Nanobody changes against rubredoxin

The target is rubredoxin from Rhodocyclales: MSSVSVAASLPVPPFARRKNGLLERWVCSRCGYVYDGHAGEPRSQIPPDTAFETLPASWHCPHCAAEKRYFFL

The starting binder is a nanobody, numbered sequentially along its chain: EVQLVESGGGLVQPGGSLRLSCTASGMISSRYASGWYRQAPGNQRELAATIIDGVPPYYADSVKGRFTISRDKNTVYLQMNSLKPEDTAVYYCHLFYIDSTGYLKSYWGQGTQVTVSS

The two are predicted to dock like this:
């Protein structure tokens, strides 16, 4: 119930890529846009704490419209 | 610190070919995107092509079918065939990745001139 107890929650799938306990950032290979799962992506109504792996296949970079397959860690 | 050195530019006739090279030195992530941007006089710099292992190469519509990007270790190449006068520009090598601390790192070469003229 302390501030540390939030770390015991698993609101994201276990297959999501993590580094140092945080969702990994994914970068668009076309334009360098950084998808940060902790922030989400507001233009496409992607809420905070959304792992890149769970984004719909139709999701694309908000800056250059690149498909998910053009993103890398 | 990463340094990028481009080479291979020059003057060619329309319909000719050139191959640009860009060699990266210094400490780089195990995975990074590389690409070529170009800038004609009076224009903004525009993306021509990008490559990263495991991702399909990207080409701008204006060069698709004529340019081929490839990479061998720390050197990225741009094979430019069927060159047109509108391909005249300074071509810049670009490299970027997320470093071990989570920050985007971005590096540019000095540029190499490509001139297509009869």
């Amino acid at each position: 119930m302390s501030s540390v107890s939030v770390a015991a929650s698993l609101p994201v799938p276990p297959f999501a890529r993590r580094k140092n306990g945080l969702l990994e950032r994914w970068v668009c290979s076309r334009c360098g846009y950084v998808y940060d799962g902790h922030a989400g992506e507001p233009r496409s109504q992607i809420p905070p704490d959304t792992a890149f792996e769970t984004l719909p296949a139709s999701w694309h970079c908000p800056h250059c419209a690149a498909e998910k397959r053009y993103f890398f860690l | 610190e990463v340094q990028l050195v481009e080479s291979g530019g020059g003057l060619v006739q329309p319909g000719g070919s050139l191959r640009l090279s860009c060699t990266a030195s210094g400490m780089i992530s195990s995975r990074y995107a590389s690409g070529w941007y170009r800038q004609a006089p009076g224009n903004q710099r525009e993306l021509a092509a990008t490559i990263i292992d495991g991702v399909p190469p990207y080409y701008a519509d204006s060069v698709k079918g004529r340019f081929t990007i490839s990479r061998d270790k720390n050197t990225v190449y741009l094979q430019m065939n069927s060159l047109k006068p509108e391909d005249t520009a300074v071509y810049y090598c670009h490299l970027f990745y997320i470093d071990s601390t989570g920050y985007l790192k971005s590096y540019w070469g000095q540029g190499t001139q490509v001139t297509v003229s009869s």

Every structure and outcome here is computed, and none is measured.

1. Q: What does I98->L in the binder's CDR3 do? A: Predicted affinity is higher, and this mutant becomes the incumbent. Leucine keeps isoleucine's contacts with target V27 and V34 and also reaches R25. Branching farther from the backbone may fit this largely nonpolar patch better.

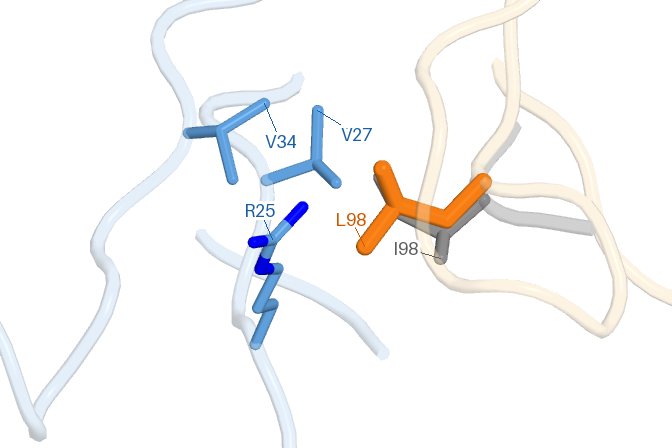
I98->L beside target R25, V27 and V34, with the old side chain gray, the new one orange and target residues blue. In every panel, a dashed line is a polar contact in that particular model; some don't hold up in repeat predictions, and the text doesn't count them.

2. Q: How does L98->H fare at the same position? A: It ranks far worse, so L98 stays. Leucine lies against target R25, V27 and V34, whereas the mutant cannot be placed reliably. A polar ring is probably a poor partner for the valines.

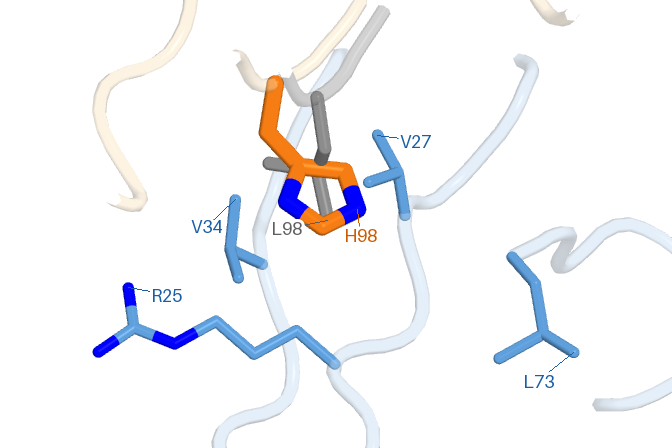
L98->H with target R25, V27, V34 and L73.

3. Q: What follows from Y58->S in CDR2? A: Predicted affinity is much lower, and Y58 is kept. Tyrosine rests against target R30, and with serine no dependable binding arrangement emerges. The arginine may need a broad ring to lean on.

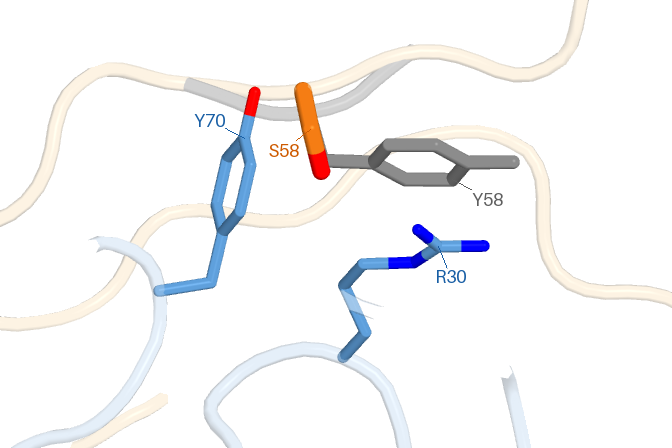
Y58->S laid onto the earlier design's pose, near target R30 and Y70.

4. Q: What is the effect of A33->S in CDR1? A: The predicted effect is about neutral, and the incumbent stands. Serine touches target S29 and F72 as alanine does, and adds a hydrogen bond to the S29 backbone. Binder S100 loses its backbone hydrogen bond to target K19, which may offset the gain.

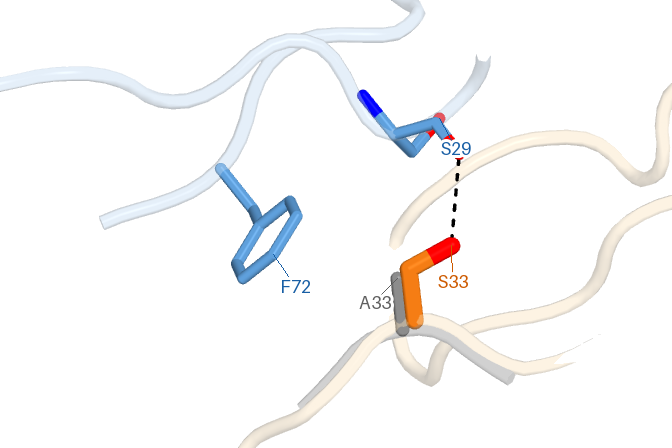
A33->S with target S29 and F72.

5. Q: How does L98->V in CDR3 compare? A: It is predicted to diminish binding, so leucine remains. Valine holds on to target V27 but loses R25 and V34, apparently lacking the reach. The bond from binder S100 to target K19 also disappears.

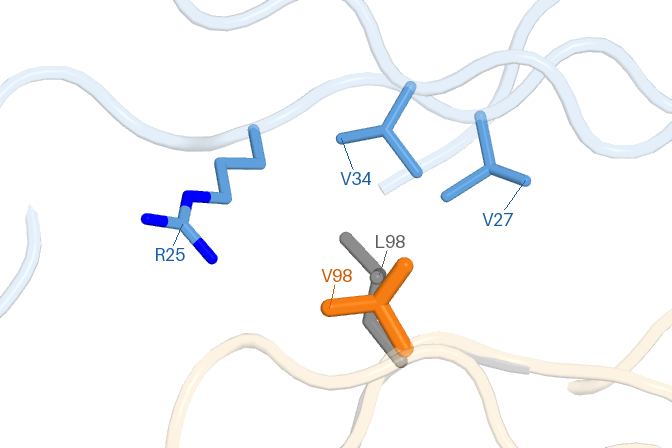
L98->V with target R25, V27 and V34.

6. Q: What happens with R31->P in CDR1 plus S100->G in CDR3? A: By the model, this mutant is far less likely to bind, and both changes are dropped. In the incumbent, R31 touches target F72 and the S100 backbone bonds to target K19; the mutant has no trustworthy placement. Proline restricts a backbone and glycine loosens it, so either could disturb its loop.

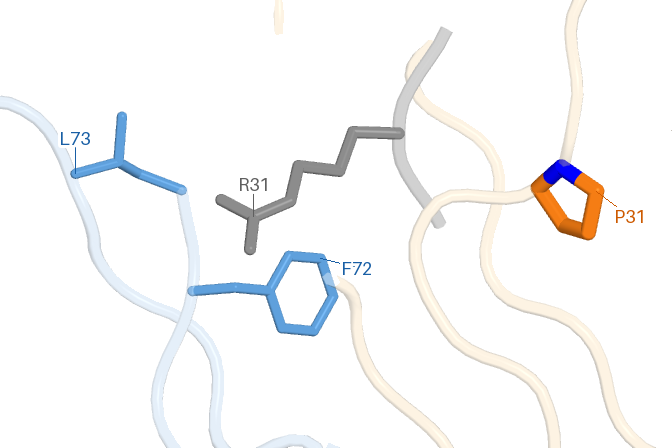
R31->P laid onto the earlier design's pose, near target F72 and L73.

7. Q: What about A33->S in CDR1 together with I52->A in CDR2? A: Predicted affinity is much higher, and both changes join L98 in the incumbent. S33 again bonds to the backbone of target S29, and the smaller A52 still touches target F72. Binder V55 gains target R69 and binder Y58 gains target Y70, although the S100 bond to target K19 is lost. Since S33 alone is neutral, trimming position 52 seems to let CDR2 settle closer, perhaps with help from the serine.

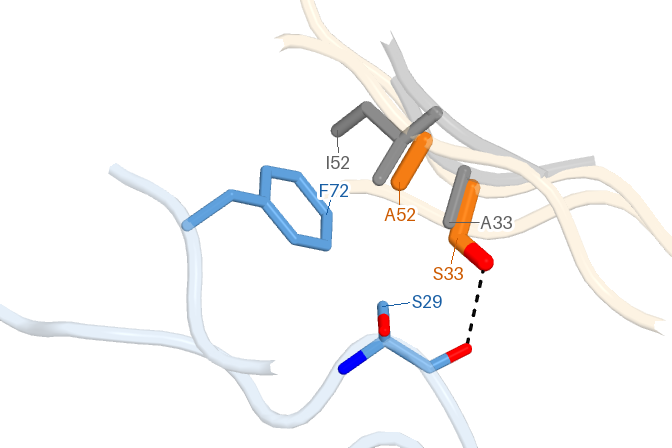
A33->S and I52->A with target S29 and F72.

8. Q: How do F96->L and L104->T, both in CDR3, fare together? A: The mutant ranks worse and is set aside. F96 spans target V27, C28, S29, G32 and F72, while leucine keeps only G32. Binder position 104 touches G32 either way, and binder V55 trades target R69 for F72. Loss of the ring is the likely cause, though this pair cannot isolate it.

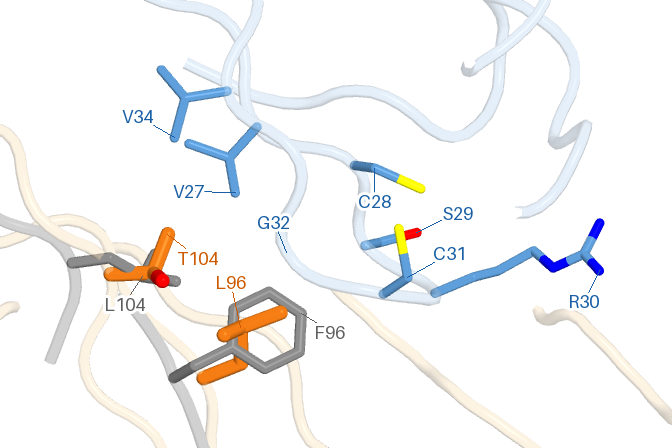
F96->L and L104->T with target V27 through G32 and V34.

9. Q: What comes of Y32->N in CDR1 with P57->I in CDR2? A: Predicted affinity is about the same, and neither change is adopted. Before and after, binder position 32 only grazes target F72, and position 57 only grazes target Y70, so little seems to be at stake.

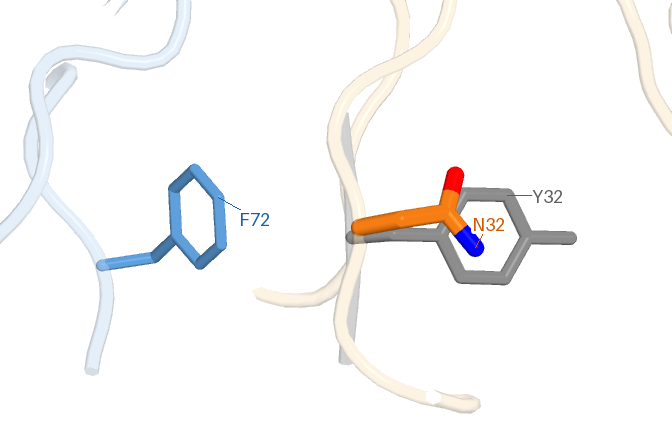
Y32->N with target F72.

10. Q: And P57->I alone? A: It ranks about level with the incumbent, which stays. Either side chain makes only faint contact with target Y70. Elsewhere, binder F96 gains target C31 and binder L104 gains target V34, while binder V55 loses target R69.

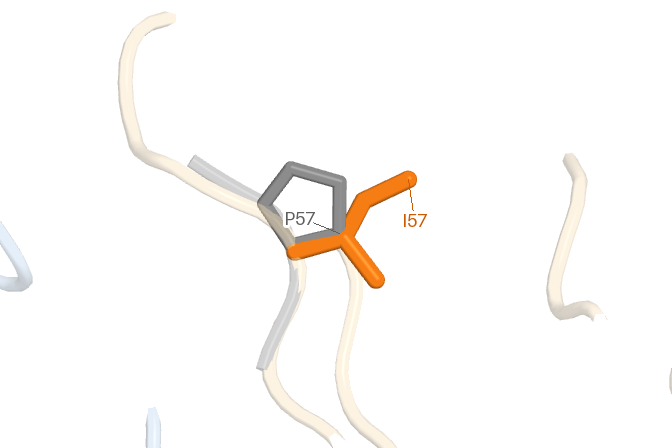
P57->I, with no target residue close enough to be drawn.

11. Q: What does Y32->N in CDR1 do alongside D53->S in CDR2? A: The predicted effect is roughly neutral, leaving the incumbent in place. Old and new residues alike just brush target F72, which suggests that neither the ring nor the negative charge contributes much.

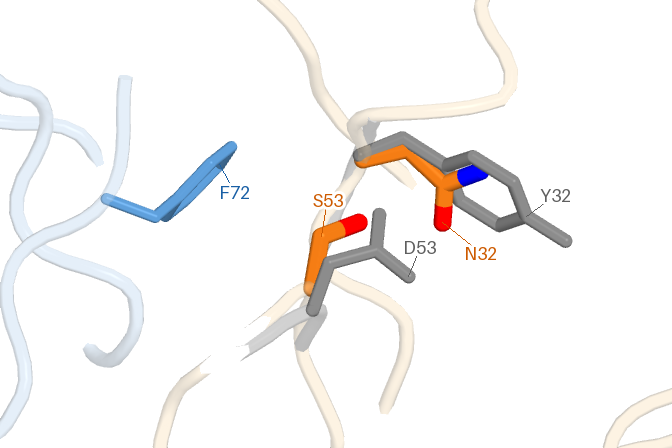
Y32->N and D53->S with target F72.

12. Q: How does the CDR2 pair D53->S and P57->I compare? A: By the model, it is about as likely to bind, and it is not carried forward. The two positions stay at the fringes of target F72 and Y70. Binder Y37 gains a hydrogen bond to the backbone of target R30, and binder L104 reaches target V34. Against that, binder V55 and Y58 lose target R69 and Y70, respectively.

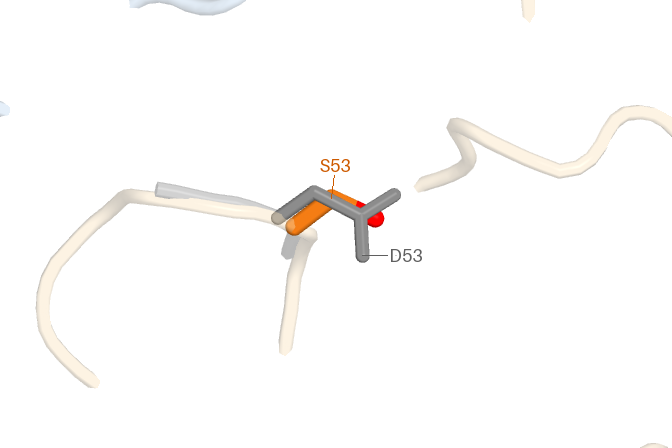
D53->S, with no target residue near enough to be drawn.

13. Q: What is the result of T101->S with S106->T in CDR3? A: The predicted effect is negative, so the incumbent holds. Neither original residue touches the target steadily. In the mutant, S101 skims target R25, T106 still has no lasting contact, and V55 gains target F72. These contacts do not explain the decline.

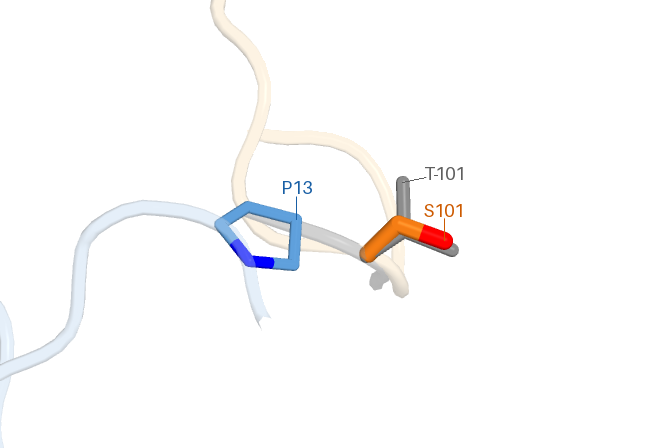
T101->S near target P13, with the old binder laid onto the new pose.

14. Q: How does V55->I in CDR2 fare? A: Predicted affinity is far lower, and V55 is retained. Valine sits against target R69 and Y70, whereas isoleucine meets Y70 and F72. Neighbouring binder P56 also loses target Y70, suggesting that the extra bulk displaces the loop.

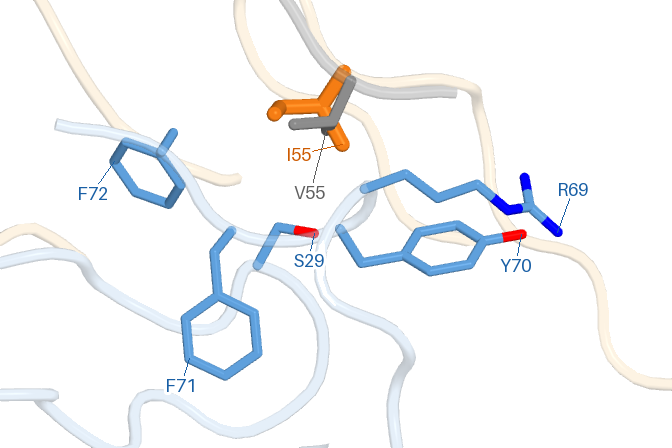
V55->I with target S29, R69, Y70, F71 and F72.

15. Q: What does Y58->P in CDR2 do? A: It is predicted to diminish binding greatly, so Y58 stays. Proline still touches target R30 and Y70, and binder Y37 and T50 gain hydrogen bonds to the backbones of target R30 and S29. The contacts alone do not account for the drop. As with serine here, the missing aromatic surface may be responsible.

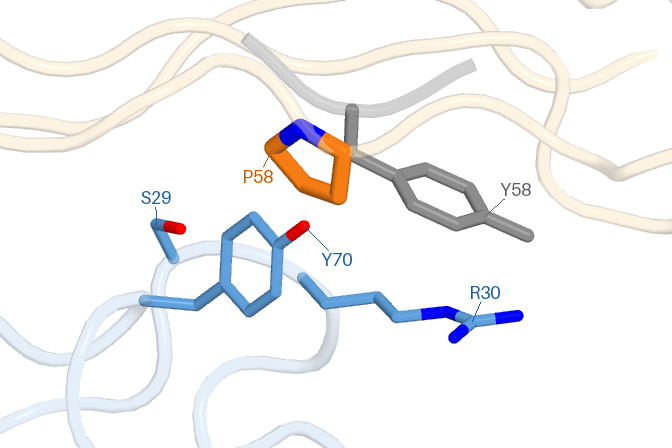
Y58->P with target S29, R30 and Y70.

16. Q: What happens with F96->L in CDR3 by itself? A: The mutant ranks far worse and is discarded. Contacts with target V27, C28, S29 and F72 vanish, leaving G32, and binder V55 loses target R69. Leucine appears unable to cover the surface that the ring spans. The decline is milder in mutant 8, so L104->T may partly compensate there.

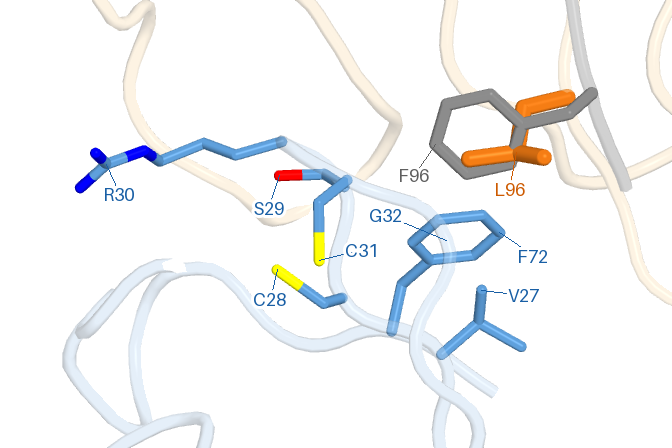
F96->L with target V27 through G32 and F72.

17. Q: How does F96->Y compare? A: The predicted effect is strongly negative, and F96 remains. Tyrosine keeps all of phenylalanine's contacts and adds hydrogen bonds to the target backbone from C28 through G32, so lost contacts are no explanation. Burying a hydroxyl against this loop may cost more, through crowding or shedding water, than the bonds repay.

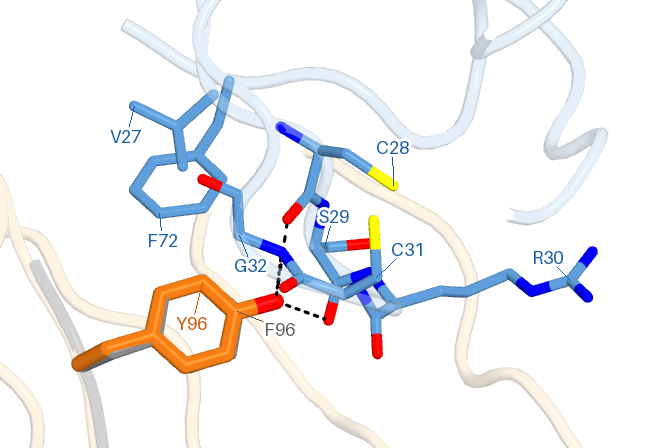
F96->Y with target V27 through G32 and F72.

18. Q: What follows from P56->V in CDR2 with F96->W in CDR3? A: Predicted affinity is much lower, and neither change is kept. In the incumbent, P56 rests on target R69 and Y70, and F96 on the patch around target S29. The mutant finds no convincing position on the target. Tryptophan may be too large, or CDR2 may need proline's rigidity; the pair cannot separate these possibilities.

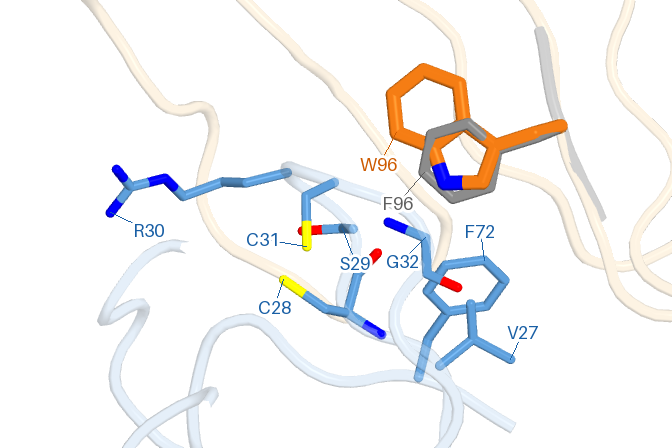
F96->W laid onto the earlier design's pose, with target V27 through G32 and F72.

The best design overall is mutant 7, which carries A33->S, I52->A and I98->L: EVQLVESGGGLVQPGGSLRLSCTASGMISSRYSSGWYRQAPGNQRELAATIADGVPPYYADSVKGRFTISRDKNTVYLQMNSLKPEDTAVYYCHLFYLDSTGYLKSYWGQGTQVTVSS

It ranks far better than the starting nanobody, and its interface is predicted with moderate confidence.

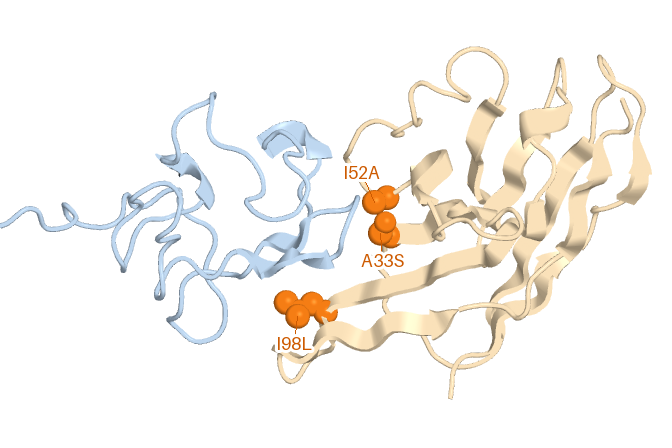
The whole final complex, with the target pale blue, the binder pale orange and the side chains from A33->S, I52->A and I98->L as orange spheres.

Against this target, the predictions favor phenylalanine at binder position 96, spanning target V27, C28, S29, G32 and F72. Beside it they favor leucine at 98, which is nonpolar and long enough to reach both target R25 and V27. Near target F72 they favor a pair of small binder residues, A52 and S33, with the serine bonding to the backbone of target S29. In CDR2, compact V55 and P56 lie against target R69 and Y70, and aromatic Y58 covers target R30 and Y70.

The predictions disfavor leucine or tyrosine at binder position 96, histidine or valine at 98, isoleucine at 55, and serine or proline at 58. R31->P with S100->G, T101->S with S106->T, and P56->V with F96->W are disfavored as pairs. The changes tried at peripheral binder positions 32, 53 and 57 make little difference. Overall, the predictions appear to reward side chains of the right size and shape more than extra hydrogen bonds.